# Designing a minibinder for CheY, substitution by substitution

The target is the chemotaxis protein CheY from Planctomycetota.

Target sequence: MPTVLLVEDEDNVRLLYQQELEERGYEVICAADGKAAVELAQRAAPDVVIMDINLPEKMDGIESMSRILSQNKDIPVIINTGYSEYQDNFMSWAADAYILKSSDVGPLIDAVEDALRRRASSQPD

Starting minibinder sequence: SREKVERVLKQLVEKLKAGGEDALLEINKIMAENLGFKELEEVARLAKEVAEEIEPDSEEARELKENLEFLVKNVMLYAAMYFAYFGFNNQ

Modelled complex:
Amino acid sequence: MPTVLLVEDEDNVRLLYQQELEERGYEVICAADGKAAVELAQRAAPDVVIMDINLPEKMDGIESMSRILSQNKDIPVIINTGYSEYQDNFMSWAADAYILKSSDVGPLIDAVEDALRRRASSQPD
Amino acid sequence: SREKVERVLKQLVEKLKAGGEDALLEINKIMAENLGFKELEEVARLAKEVAEEIEPDSEEARELKENLEFLVKNVMLYAAMYFAYFGFNNQ
Repeated sequence: MPTVLLVEDEDNVRLLYQQELEERGYEVICAADGKAAVELAQRAAPDVVIMDINLPEKMDGIESMSRILSQNKDIPVIINTGYSEYQDNFMSWAADAYILKSSDVGPLIDAVEDALRRRASSQPD
Repeated sequence: SREKVERVLKQLVEKLKAGGEDALLEINKIMAENLGFKELEEVARLAKEVAEEIEPDSEEARELKENLEFLVKNVMLYAAMYFAYFGFNNQ
């Protein structure tokens, strides 16, 4: 059962995403800030990370993401943002997905499935 | 400037290799203080090119290659988050 670390500080958004992911068979662990996300990533070793960037506090998110990647460089990272248009040129290099935040959770779920599929096919048995 | 990109990448590699609790904070500060948007992409591109040229035939070479590959991912994630912030504020 894949484990998703969901980093999201908005209660309503966090509950929605957690419920949708759990209905699809994922175990979801939630962090409301970057420090909690780093601690949970260390203890739970999630299979994928969803980062919801809160613009006023994005430096905390950037720092926590770097710390999580330092622990596990192969972990897929999905960036969930309300801001879409300026990032297309970078996303093919590093992030496993860059998702426009929406009431439609479908694209986020697809990105999670894609990231886990790619990770499973690249891992040695 | 190409010279600046090379200098900053070297600084990032040295900080990552040295490690420690504050290494990630220092890497982020170096990028924030020295690099604009286009230069972040150039640093990541250079890190990728150097990593691809490294033969991992020793522990030191393997670690350098891994550190550079990590920096590519970290720098591009930083740029994605940074660009979202500045694009939002500059509309």

All structures and binding effects described here are computational predictions, and none comes from an experiment.

## 1. F83N

The first candidate makes the substitution F83N in the binder's fourth helix, and predicted affinity is essentially unchanged. Binder F83 rests against target Y86. Asparagine keeps that contact and adds a hydrogen bond to the same tyrosine, which may compensate for the loss of the aromatic ring. The starting design remains the running best.

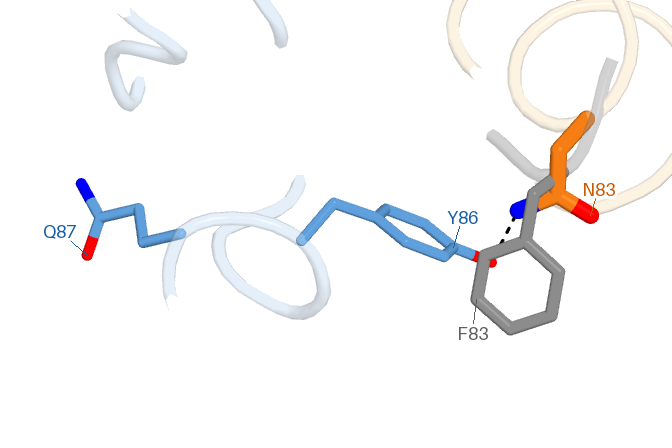
F83N beside target Y86 and Q87, with the old side chain in gray, the new one in orange and the target residues in blue. In every panel, a dashed line is a polar contact in that particular model; only those that persist from model to model count as bonds in the text.

## 2. F37W and Q91E

Pairing F37W in helix 3 with Q91E at the binder's C-terminus is predicted to be tolerated, with no clear gain. Binder F37 touches target F90, whereas the larger tryptophan finds no lasting partner. Position 91 has no stable target contact with either side chain, and elsewhere binder Y85 gains a backbone hydrogen bond to target K58. The contact made by F37 appears dispensable, though the new bond could mask a cost. Neither substitution is kept.

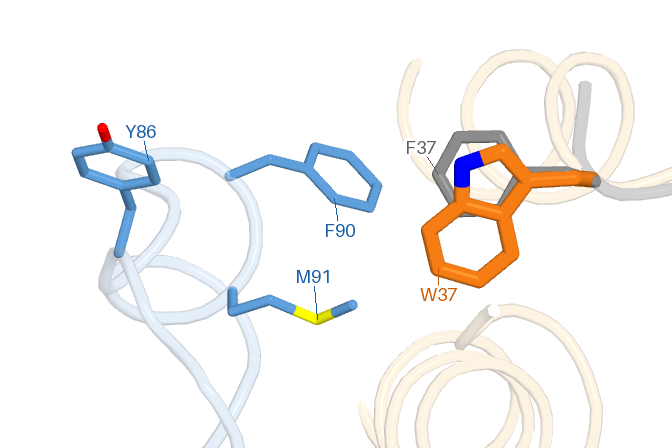
F37W shown with target Y86, F90 and M91.

## 3. L77E and F83I

L77E and F83I, both in helix 4, are together predicted to weaken binding. In the running best, binder L77 sits among target M65, V77, I79 and A95, while binder F83 meets target Y86. The candidate cannot be placed reliably on the target, so its new contacts are unknown.

Burying a charged glutamate among nonpolar side chains is usually costly, which makes L77E the likelier cause, although the pair does not isolate it. The starting design stays.

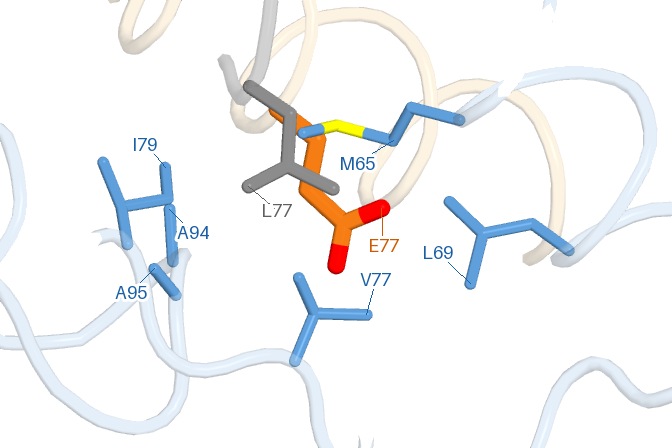
L77E with target M65, L69, V77, I79, A94 and A95.

## 4. A79I and F88L

With A79I in helix 4 and F88L in the loop after it, the predicted effect is neutral. Isoleucine at binder position 79 keeps alanine's contact with target F90 and also reaches target Y86. Leucine at position 88 meets target Y83, as phenylalanine does.

Meanwhile, binder F37 loses target F90 and binder A84 loses target Y83. The gains and losses may simply balance, and the candidate is set aside.

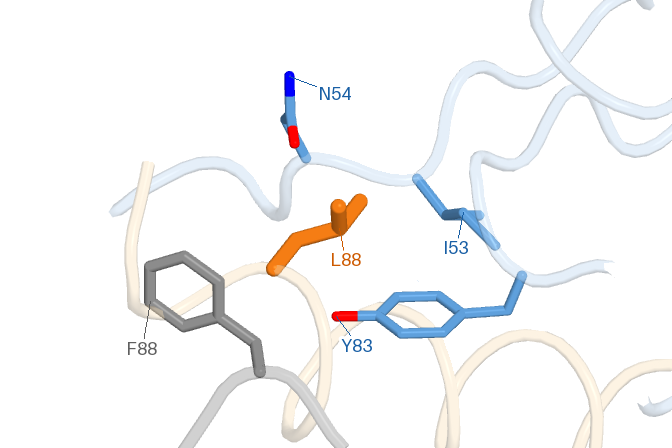
F88L near target I53, N54 and Y83, with the earlier binder overlaid on the new pose.

## 5. G87A

Predicted affinity holds steady with G87A, in the binder's C-terminal loop. Glycine's backbone hydrogen bond to target Y83 gives way to a nonpolar contact between alanine and the same residue. Target F90 also changes partners, gaining binder A80 and losing binder E41. These look like even trades, and the running best keeps its glycine.

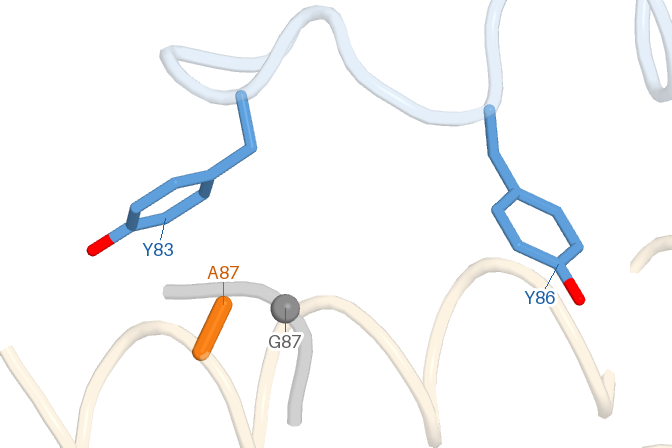
G87A alongside target Y83 and Y86.

## 6. R45E

R45E reverses a charge in helix 3 and is predicted to be tolerated. Both side chains lie against target W93, suggesting that this contact depends more on their hydrocarbon stems than on their charged tips. Binder Y85 picks up target N54, while binder E41 lets go of target F90. With no net benefit, the substitution is not carried forward.

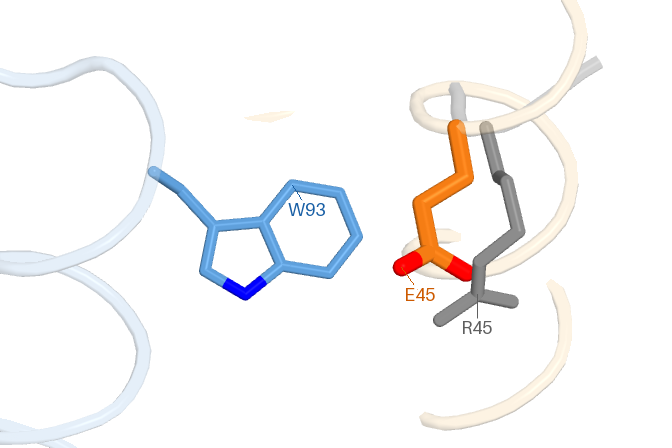
R45E next to target W93.

## 7. F37I and A44E

Two substitutions in helix 3, F37I and A44E, leave predicted binding about where it was. Isoleucine only grazes target F90 and W93, where phenylalanine makes a fuller contact with F90. Glutamate at binder position 44 retains alanine's contact with target W93.

Binder E41 shifts from target F90 to W93, and F90 exchanges binder M76 for binder F83. Binder M81 also reaches target I79. The surface around these target aromatics seems to accept several arrangements. The starting design is still the running best.

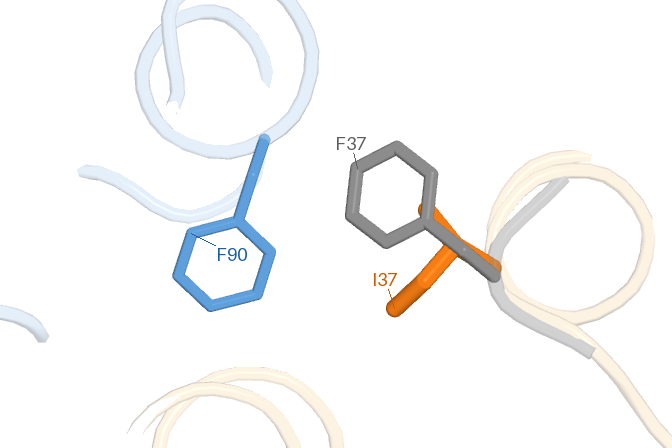
F37I and target F90, with the earlier binder superimposed on the new pose.

## 8. N74H

N74H, in helix 4, is predicted to strengthen binding greatly. Asparagine and histidine both form a hydrogen bond to target S66, so the immediate contacts do not explain the size of the gain.

One possibility is that the imidazole ring preserves the polar interaction while filling more space beside the target helix that carries S66. Whatever the mechanism, this substitution comes alone and so earns the credit. The candidate becomes the running best.

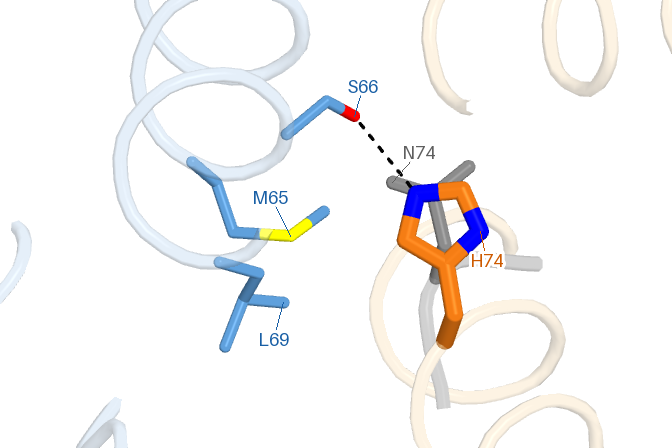
N74H with target M65, S66 and L69.

## 9. L25R and F88L

Predicted affinity decreases sharply when L25R in helix 2 and F88L in the terminal loop are added to the new running best. Binder L25 lies against target E63 and R67. Arginine forms a salt bridge with E63 but no longer contacts R67. Binder position 88 still meets target Y83, while binder Y85 loses target I62.

F88L was part of a tolerated pair in candidate 4, so suspicion falls on L25R, though the backgrounds differ. A salt bridge may be poor compensation for losing leucine's fit and bringing a positive charge near target R67. Both substitutions are dropped.

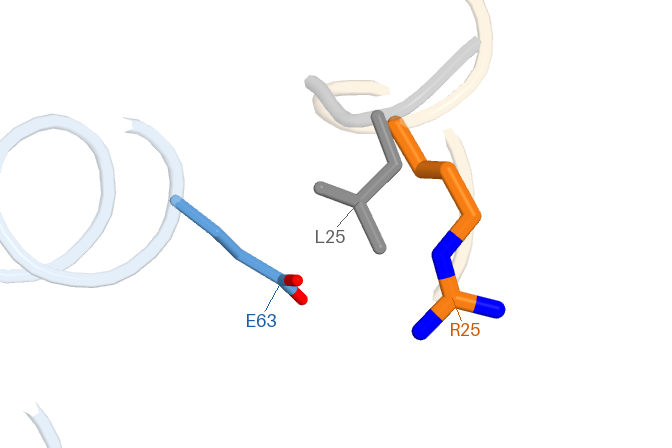
L25R and target E63, with the earlier binder overlaid on the new pose.

## 10. L77F and A80L

L77F and A80L enlarge two side chains on the same face of helix 4, and the predicted effect is strongly negative. Phenylalanine keeps leucine's contacts with target M65, V77 and I79. Leucine at binder position 80 keeps target Y98 and adds target I79.

Elsewhere, binder A79 gains target F90 and binder Y82 gains target M59, but binder F83 loses target Y86 and binder Y85 loses target I62. The added bulk may nudge the helix out of its preferred seat, with either substitution or both responsible. The running best is unchanged.

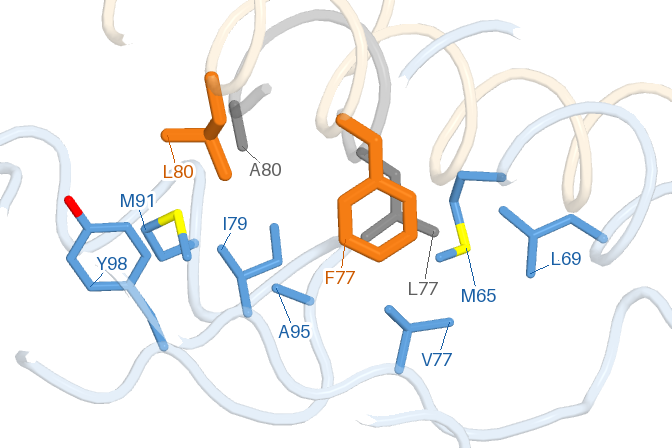
L77F and A80L among target M65, L69, V77, I79, M91, A95 and Y98.

## 11. Y82R

The helix 4 substitution Y82R is predicted to stabilize the complex. Tyrosine touches target I62, whereas the arginine residue makes a backbone hydrogen bond to target K58, in a neighboring loop. Binder L25 loses target R67, and binder Y85 loses target I62.

The helix may settle more favorably against that loop, but a backbone bond does not show that arginine's charge is what helps. Y82R joins N74H in the running best.

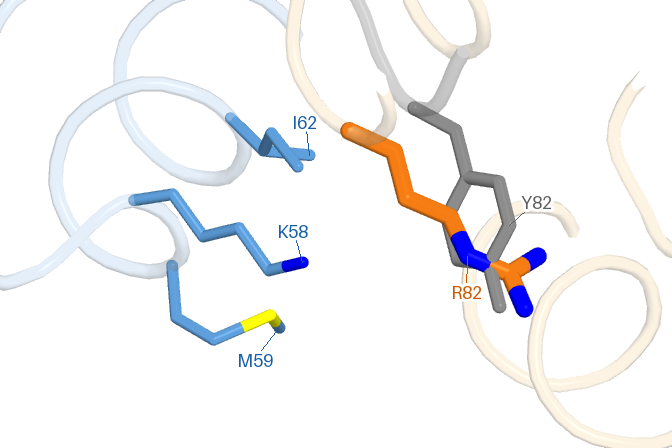
Y82R near target K58, M59 and I62.

## 12. L24H and R45L

Combining L24H in helix 2 with R45L in helix 3 is predicted to be highly damaging. Binder L24 contacts target S66, L69 and S70. Histidine keeps S66 but trades the others for R67. Leucine at binder position 45 only brushes target W93, which arginine contacts more fully.

The changes reach helix 4, where binder H74 loses target M65 and binder M81 loses target I79. Binder K73 gains a contact with target L69 and a salt bridge to target D96, but loses its hydrogen bond to the backbone of the target's own K73. A poorer fit at either substituted site could be unsettling the center of the interface. Neither substitution is kept.

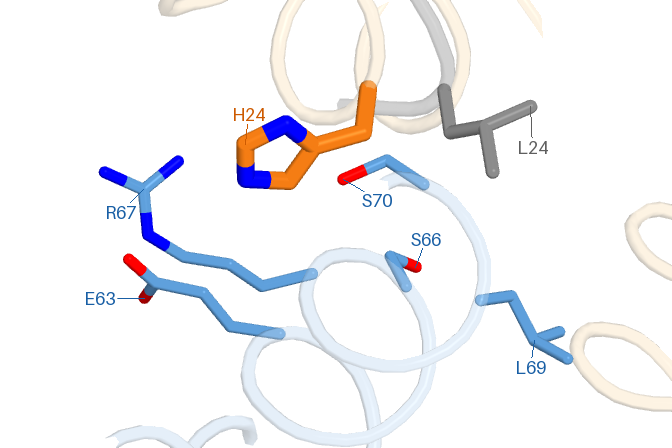
L24H with target E63, S66, R67, L69 and S70.

## 13. E14A and F88P

With E14A in helix 1 and F88P in the terminal loop, predicted affinity increases. Binder position 14 has no persistent target contact before or after. In this running best F88 has none either, and proline makes only a glancing contact with target E85. Binder Y85 regains target I62.

Proline might restrain the loop, and alanine might favor helix 1, but the contacts explain little and the two effects cannot be separated. Both substitutions enter the running best.

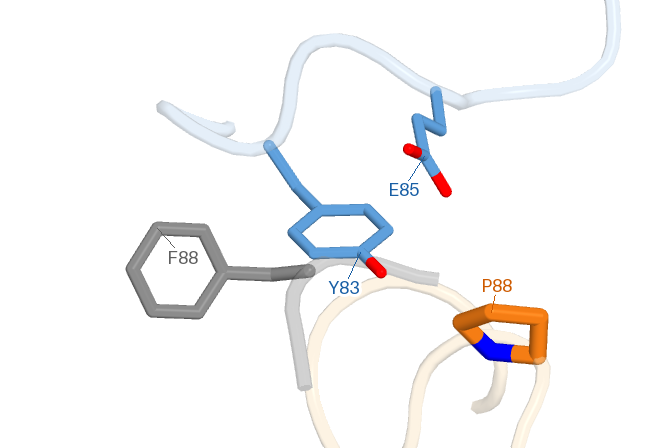
F88P near target Y83 and E85, with the earlier binder superimposed on the new pose.

## 14. L77V

Shortening a helix 4 side chain with L77V is predicted to destabilize the complex substantially. Binder L77 reaches target M65, V77, I79 and A97. Valine keeps target M65 and V77 and adds L69, but falls short of I79 and A97.

Binder K73 and H74 gain contacts with target L69 and S66, respectively. However, binder L24 loses target L69, H74 loses target M65, and binder K48 loses its hydrogen bond to the backbone of target W93. Since valine is also nonpolar, this single substitution suggests that the pocket needs leucine's reach and shape. Valine's lower helix propensity may contribute too. The running best retains L77.

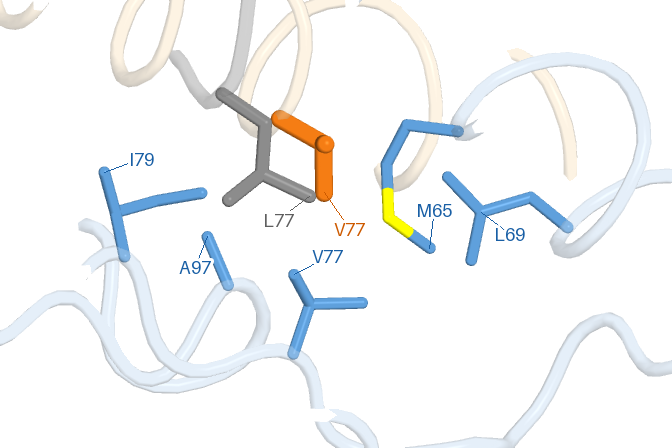
Binder L77V among target M65, L69, V77, I79 and A97.

## 15. K10E

K10E, a charge reversal in helix 1, has no appreciable predicted effect. Neither lysine nor glutamate holds a contact with the target, which fits a position away from the interface. The substitution is not adopted.

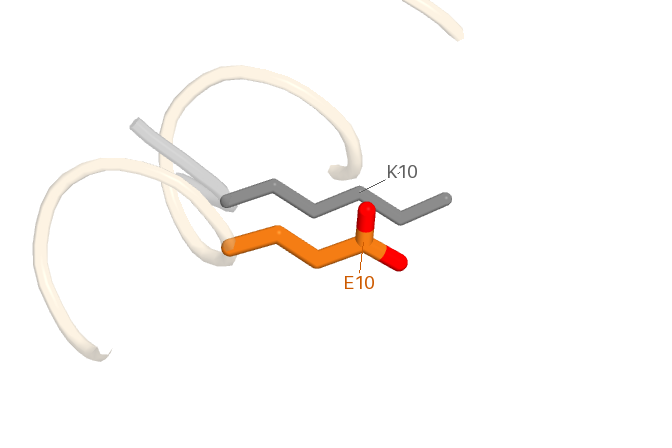
K10E, with no target residue near enough to be drawn.

## 16. F70Q and L77W

F70Q and L77W, both in helix 4, are predicted to weaken binding severely. In the running best, binder F70 lies against target L69 and K73, and binder L77 occupies the pocket formed by target M65, V77, I79 and A97. No trustworthy bound arrangement emerges for the candidate, so there are no new contacts to compare.

Tryptophan may overfill the pocket, and glutamine removes an aromatic surface beside it. Either could contribute, and both are discarded.

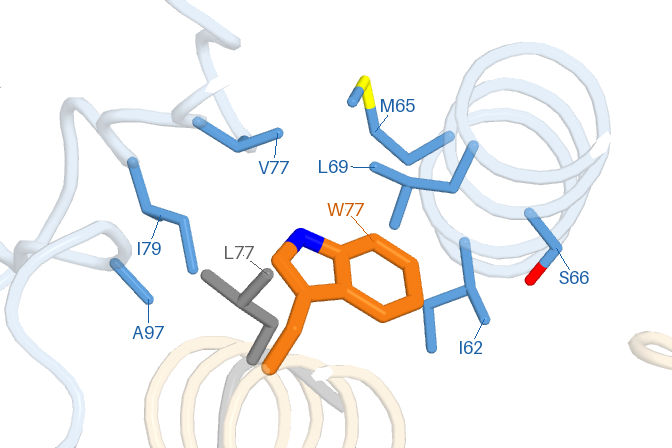
L77W with target I62, M65, S66, L69, V77, I79 and A97.

## The final design and what CheY wants from a binder

The best design overall is candidate 13, which carries E14A, N74H, Y82R and F88P. It is predicted to bind much more strongly than the starting design, and its interface is modelled with confidence.

Final minibinder sequence: SREKVERVLKQLVAKLKAGGEDALLEINKIMAENLGFKELEEVARLAKEVAEEIEPDSEEARELKENLEFLVKHVMLYAAMRFAYFGPNNQ

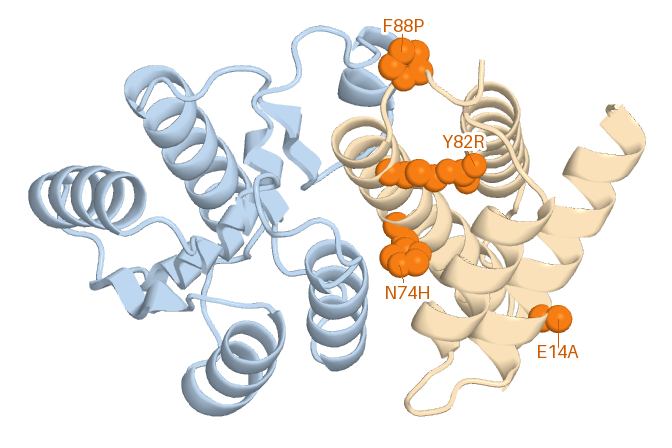
The whole final complex, with the target in pale blue, the binder in pale orange and the side chains that differ from the start as orange spheres.

The predictions favor a binder that lays a closely fitting, mostly nonpolar helix against the target. At its center, binder L77 meets target M65, V77, I79 and A97, and binder M81 meets target I53, G61, I62, M65 and I79. Binder F70, Y78 and Y85 add aromatic contacts, and the small A80 sits against target I99. Every candidate that replaces L77 fares worse, whether the replacement is charged, shorter or bulkier, although only valine is tested alone.

Beside this core, the predictions favor histidine at binder position 74, the clearest single gain. In the final model it hydrogen bonds to target S66 and touches M65, while binder K73 bonds to the backbone of target K73 and I75. Arginine is preferred to tyrosine at binder position 82, and A14 and P88 are supported only as a pair.

On one flank, the predictions favor keeping binder L24 and L25 against the target helix spanning E63 to S70. Candidates with histidine at 24 or arginine at 25 fare much worse despite new salt bridges, though each carries a second substitution. On the other flank, binder E41, A44, R45 and M76 cover target W93 and its neighbor F90. This side appears more forgiving: position 45 accepts arginine or glutamate, both of which maintain contact with W93. Overall, the predictions favor preserving these flanking contacts and avoiding charge, extra bulk or lost reach in the pocket around binder L77.